The binder covers a patch of strands and adjoining loops on the SH3b domain of Bacillus subtilis beta-N-acetylglucosaminidase, where aliphatic and aromatic side chains lie alongside charged ones. It is a nanobody of 123 residues.

Target sequence: TATSTVTADVLNIRSTPEVSPTNVIGQFKKGDKVKVIGQINGWAKINLGWRNASSDEVVQYVDPNNFSRDS

Starting binder sequence: EVQLVESGGGLVQPGGSLRLSCAASGFTSGILALIGWVRRAPGKGEELVAYIFENIPNTWYADSVKGRFTISADISKNTAYLQMNSLRVEDTAVYYCARNEYDPRIAETDTYWGQGTLVTVSS

Folding the sequences together gives this model.
Amino acid sequence: TATSTVTADVLNIRSTPEVSPTNVIGQFKKGDKVKVIGQINGWAKINLGWRNASSDEVVQYVDPNNFSRDS
Amino acid sequence: EVQLVESGGGLVQPGGSLRLSCAASGFTSGILALIGWVRRAPGKGEELVAYIFENIPNTWYADSVKGRFTISADISKNTAYLQMNSLRVEDTAVYYCARNEYDPRIAETDTYWGQGTLVTVSS
Repeated sequence: TATSTVTADVLNIRSTPEVSPTNVIGQFKKGDKVKVIGQINGWAKINLGWRNASSDEVVQYVDPNNFSRDS
Repeated sequence: EVQLVESGGGLVQPGGSLRLSCAASGFTSGILALIGWVRRAPGKGEELVAYIFENIPNTWYADSVKGRFTISADISKNTAYLQMNSLRVEDTAVYYCARNEYDPRIAETDTYWGQGTLVTVSS
């Protein structure tokens, strides 16, 4: 799976695909690597951990305008 | 080094309750972490039971336990809890606590496992 690199100084990681003061669970910084697994409503979906043992995945959301695909 | 210690397993009658605890140590605070329980029953593979984000109450439950189990976290004690109510014989398993930590240098997770605690539901 291809990775992307964060281009913004700070990129919020959110638990829902929206801007909210209460849904930020962490932050990436410039240069951090992410794997994008999809998109919904203009937000990039990522998986910060938990193996997909069945049909369920842990999904978090970041603004796609703040990273670029590697190679 | 990350260490996870489970407790709270045991023998219980159908319809009873148990609370499992998973105390974590040796990790860097502020890292993105998900805490969960995986169970292994005789004759079955691993089943992810529930998980929670360490720093917000965003939870997930397997359909087999929804409405009966509740996962929670006490960040001040670095401890996650699994409250198991209305236990059934099919809940009999070794329950393992697991912690996923995300490494932003390479976009990968590291997973740490507890020793396992046996839950037996039997008359």

All structures and shifts in binding described here come from computation, not from measurement. Each round alters the best design so far, called the reference. Target residues are marked as such, and all others belong to the binder.

Round 1 makes the change P104T in CDR3. The predicted affinity is a slight improvement over the starting design. Proline rests against target D32 and forms a backbone hydrogen bond with target K33. Threonine keeps both contacts while adding a hydrogen bond to target D32 and packing against target F28, which may explain the small gain. P104T is carried forward.

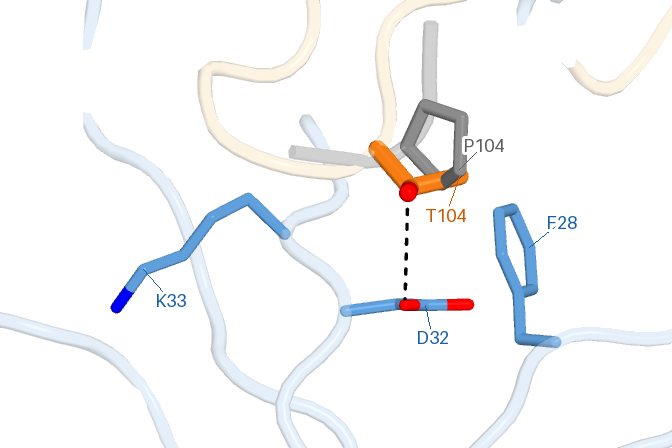
P104T beside target F28, D32 and K33, with the old side chain gray, the new one orange and target residues blue. Here and below, any dashes link polar atoms that lie close in one sampled model; the text follows the consensus of the predictions, so the two can differ.

Round 2 combines F53N and N58G in CDR2. In this variant, predicted recognition of the target is improved over the reference. F53 leans on target I25, whereas asparagine hydrogen bonds to that residue's backbone. G58 gives up most of the packing of N58 against the same residue, and I56 shifts to target G26. A polar group may suit this stretch of backbone, or glycine may let the loop settle, but the two effects cannot be separated. Both changes join the reference.

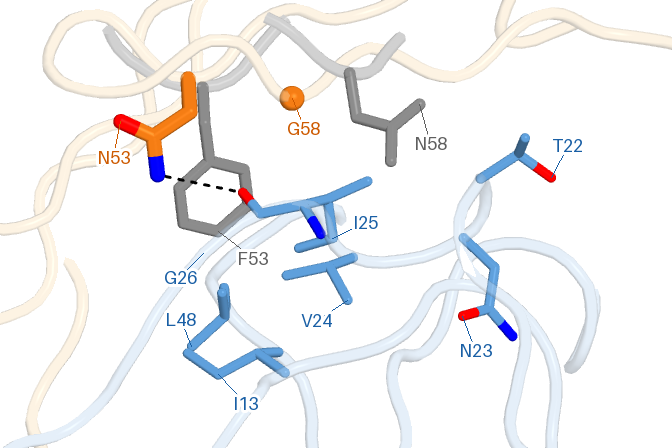
F53N and N58G near target V24, I25 and G26.

Round 3 tries E108Y in CDR3. Given this change, the model would expect essentially unaltered binding. The salt bridge to target K35 disappears and tyrosine finds no lasting partner. Either the bridge contributes little, as is common for exposed ion pairs, or new hydrogen bonds elsewhere, to target S54 and Q60, offset its loss. The reference stands.

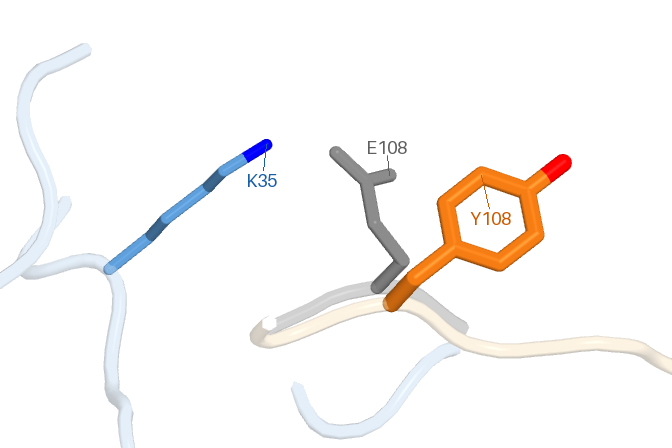
E108Y beside target K35.

Round 4 introduces L34Y in CDR1, P57I in CDR2 and I106W in CDR3. With these, the binder is expected to bind far less tightly. In the reference, L34 sits against target L48, while P57 and I106 only graze the target. The variant cannot be placed reliably, so its contacts offer no explanation and no single change can be blamed. All three are discarded.

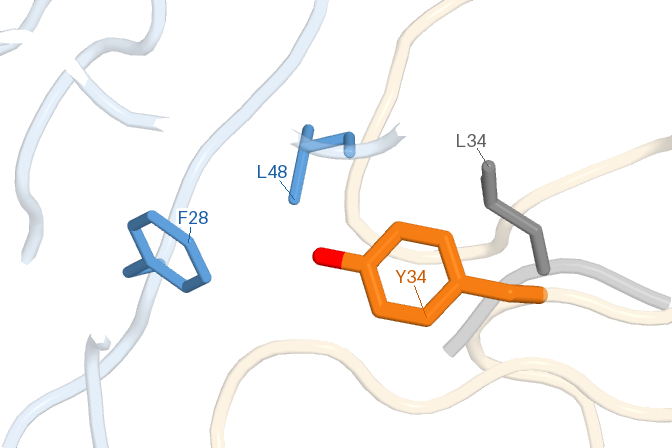
L34Y near target F28 and L48, with the old binder laid onto the new pose.

Round 5 makes N100Q, R105E and I106E, all in CDR3. The predicted affinity declines from the reference. Glutamine preserves the packing of N100 on target G49 and W50, trading a hydrogen bond to the target G49 backbone for bonds to target W50 and the target L48 backbone. Positions 105 and 106 make little contact before or after. Two new glutamates might disturb the loop, and L34 and T104 both lose packing, but the cause is unresolved. None is kept.

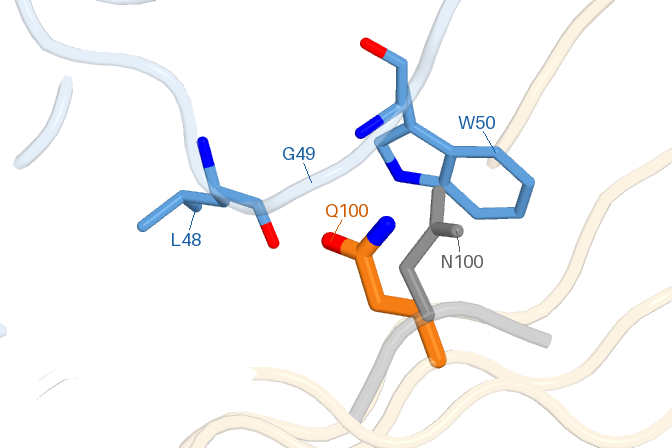
N100Q beside target L48, G49 and W50.

Round 6 pairs I56L in CDR2 with N100Y in CDR3. In this variant, modelled recognition is about equal to that of the reference. Leucine extends the contact at target G26 to target Q27. Tyrosine still lies against target G49 and W50 but lacks the hydrogen bond that asparagine makes to the target backbone. Small gains and losses plausibly cancel, and the reference is retained.

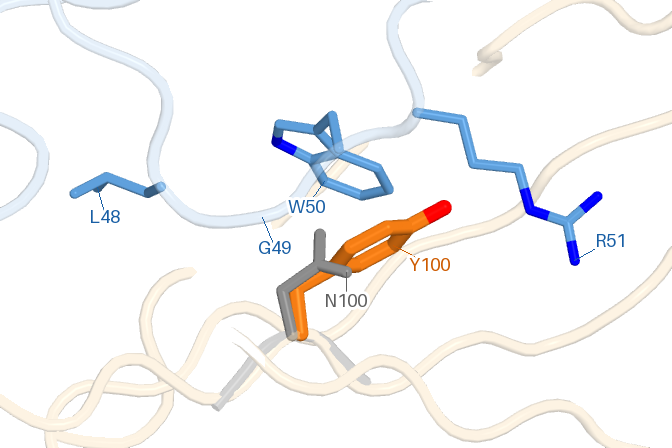
N100Y beside target L48, G49, W50 and R51.

Round 7 tests N53V in CDR2 and Y102F in CDR3. Given these changes, the model would expect diminished binding. Valine packs against target I25 and phenylalanine against target F28 and L48, but each lacks the polar group of its predecessor. The hydrogen bonds to the backbone of target I25 and K33 therefore vanish, suggesting that at least one of them matters. Both changes are dropped.

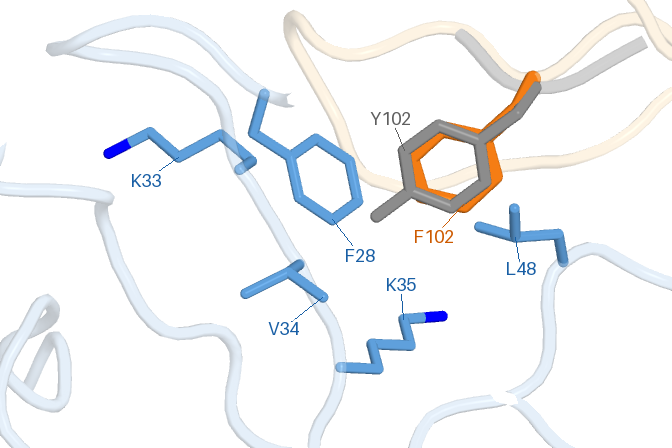
Y102F among target F28, K33 and L48.

Round 8 makes I106T and E108D in CDR3. With this pair, the binder is expected to bind about as tightly as before. Threonine, like isoleucine, merely skims target T3, K33 and K35, and the shorter aspartate still forms the salt bridge to target K35. The local chemistry is much the same, and neither change is adopted.

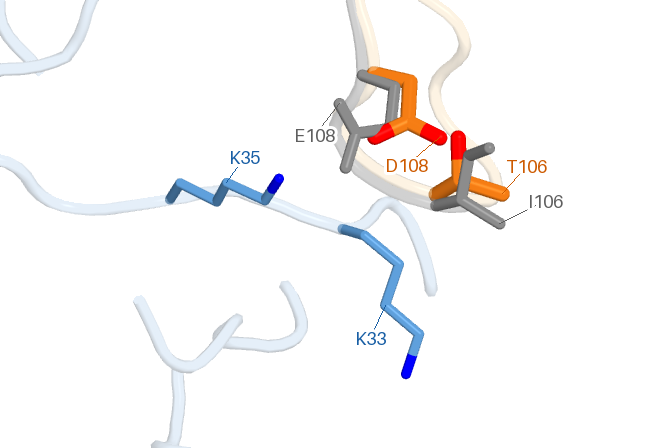
I106T and E108D near target K33 and K35.

Round 9 combines Y51H in CDR2 with T109P in CDR3. The predicted affinity falls far below that of the reference. There, Y51 contacts target I25 and W50, and T109 contacts target L48 and G49. Histidine is smaller and more polar than tyrosine, and proline constrains the backbone, so either could spoil this largely nonpolar fit. Without a trustworthy structure for the variant, that remains conjecture. The reference stands.

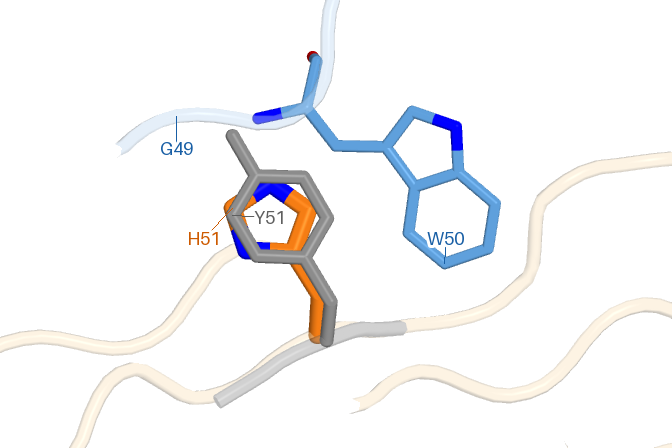
Y51H near target G49 and W50, with the old binder superimposed on the new pose.

Round 10 introduces I35Y in CDR1 with I106S and A107Y in CDR3. In this variant, predicted recognition is far poorer than in the reference. Y107 keeps the contacts of alanine with target K33, V34 and K35, reaches target T3 and hydrogen bonds to target D70. Positions 35 and 106 have little or no contact. Elsewhere, A98 leaves target W50, E108 loses its salt bridge, and R40 approaches the like charge of target R51. The bulky tyrosines may shift the whole binder, so that local gains cost more than they return. The set is discarded.

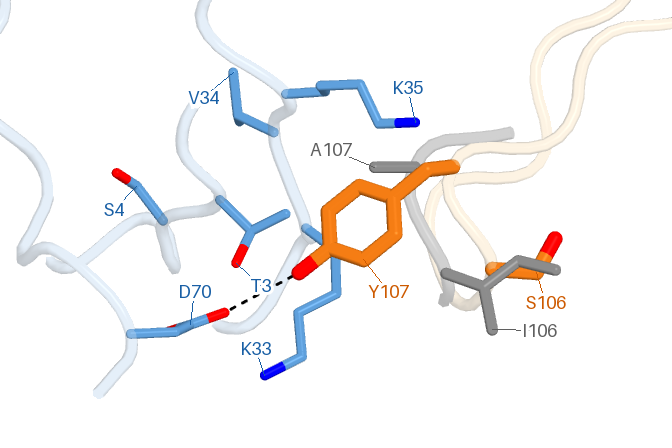
A107Y and I106S near target T3, K33, V34, K35 and D70.

Round 11 tries N100S alone in CDR3. Given this change, the model would expect roughly unaltered binding. Serine stays against target W50, loses target G49 and hydrogen bonds to the backbone of target L48 instead. Together with round 6, this suggests that the position accepts quite different sizes. The reference keeps N100.

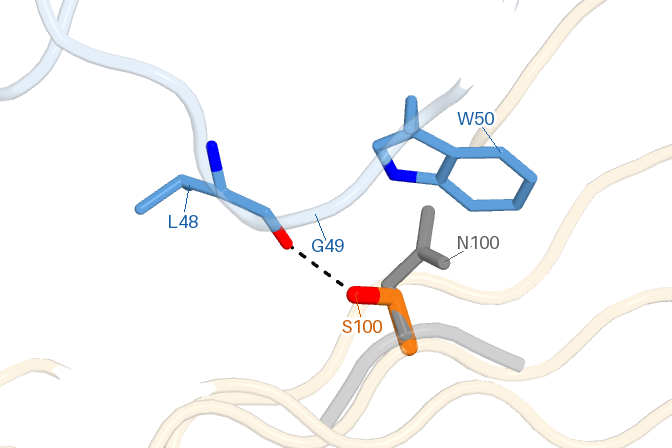
N100S beside target L48, G49 and W50.

Round 12 joins L32M in CDR1 to N100Y and R105Q in CDR3. With these, the binder is expected to bind about as tightly as the reference. Methionine keeps target F28 and exchanges target L48 for target I13. Y100 again packs without a hydrogen bond, and position 105 remains peripheral. Y51 and A98 lose contact with target W50 at no evident net cost. Nothing is carried forward.

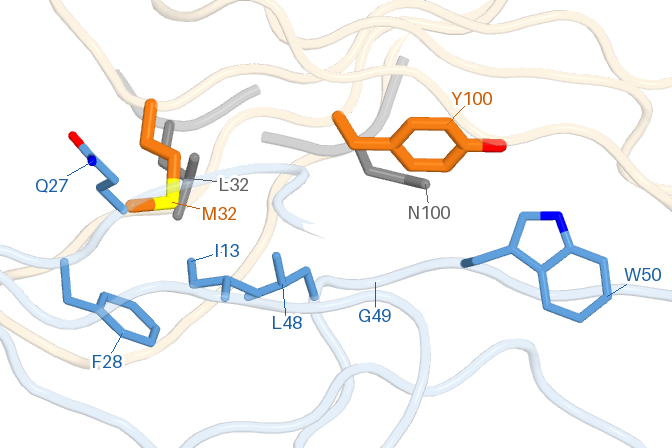
N100Y and L32M among target I13, F28, L48, G49 and W50.

Round 13 isolates L32M in CDR1. The predicted affinity shows no real departure from the reference. The longer, flexible methionine retains the contacts of leucine with target F28 and L48 and also reaches target I13. That extra reach appears insufficient by itself, and the reference is unchanged.

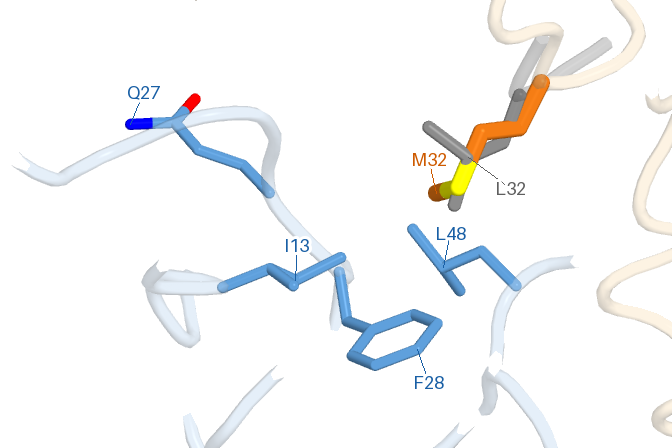
L32M near target I13, F28 and L48.

Round 14 combines L32M and L34F in CDR1 with I106T in CDR3. In this variant, predicted recognition is improved over the reference. Where L34 touches only target L48, phenylalanine spans target I25, L48 and W50. M32 again reaches target I13, and T106 stays at the margin. Since L32M is neutral alone and I106T is neutral alongside E108D, the aromatic ring on this hydrophobic patch is a plausible contributor, although L34F is not tested alone and the changes may cooperate. All three enter the reference.

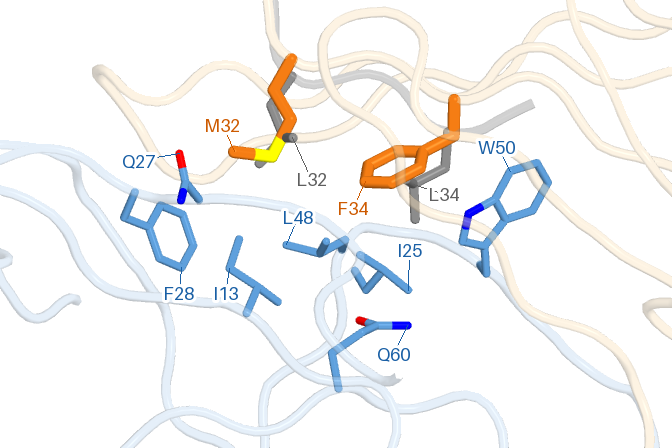
L32M and L34F among target I13, I25, F28, L48 and W50.

Round 15 makes T104G in CDR3. Given this change, the model would expect diminished binding. The backbone hydrogen bond with target K33 survives, but the packing on target D32 is lost. Both proline and threonine supply that packing and are less flexible than glycine, so lost contact, a looser loop or both may be responsible. T104 stays.

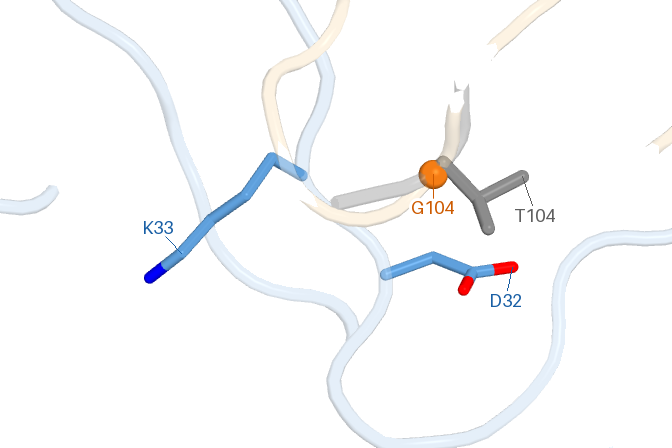
T104G beside target D32 and K33.

The best design overall is that of round 14, carrying L32M, L34F, F53N, N58G, P104T and I106T. It is predicted to bind far better than the starting design, with moderate confidence in the modelled interface.

Final binder sequence: EVQLVESGGGLVQPGGSLRLSCAASGFTSGIMAFIGWVRRAPGKGEELVAYINENIPGTWYADSVKGRFTISADISKNTAYLQMNSLRVEDTAVYYCARNEYDTRTAETDTYWGQGTLVTVSS

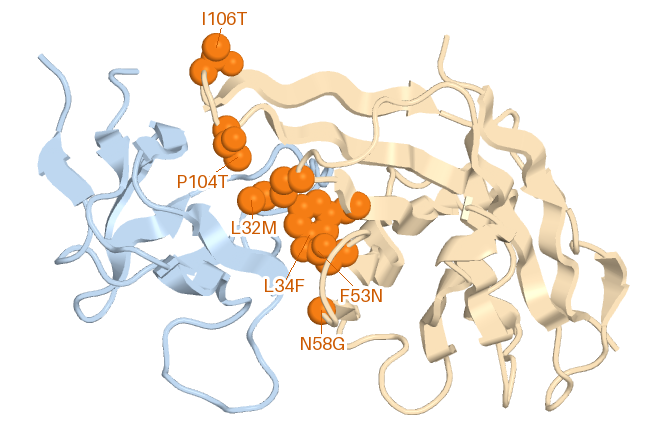
The final complex, with the target pale blue, the binder pale orange and side chains that differ from the start shown as orange spheres.

On this target, the predictions favor nonpolar cover for target I13, I25, F28, L48 and W50. In the binder, this comes chiefly from methionine or leucine at 32, phenylalanine at 34 and tyrosines at 51 and 102, supported by framework L48. They also favor polar groups that meet the target backbone, namely the amide of N53 and the hydroxyl of Y102, and a side chain at 104, preferably threonine, that rests on target D32. Positions 100 and 108 appear tolerant, and 105 and 106 make little contact.

The clearest thing to avoid is glycine at 104. The predictions also disfavor removing the polar groups at 53 and 102 together, and the combinations Y51H/T109P, L34Y/P57I/I106W, I35Y/I106S/A107Y and N100Q/R105E/I106E, although those warnings apply to each set as a whole.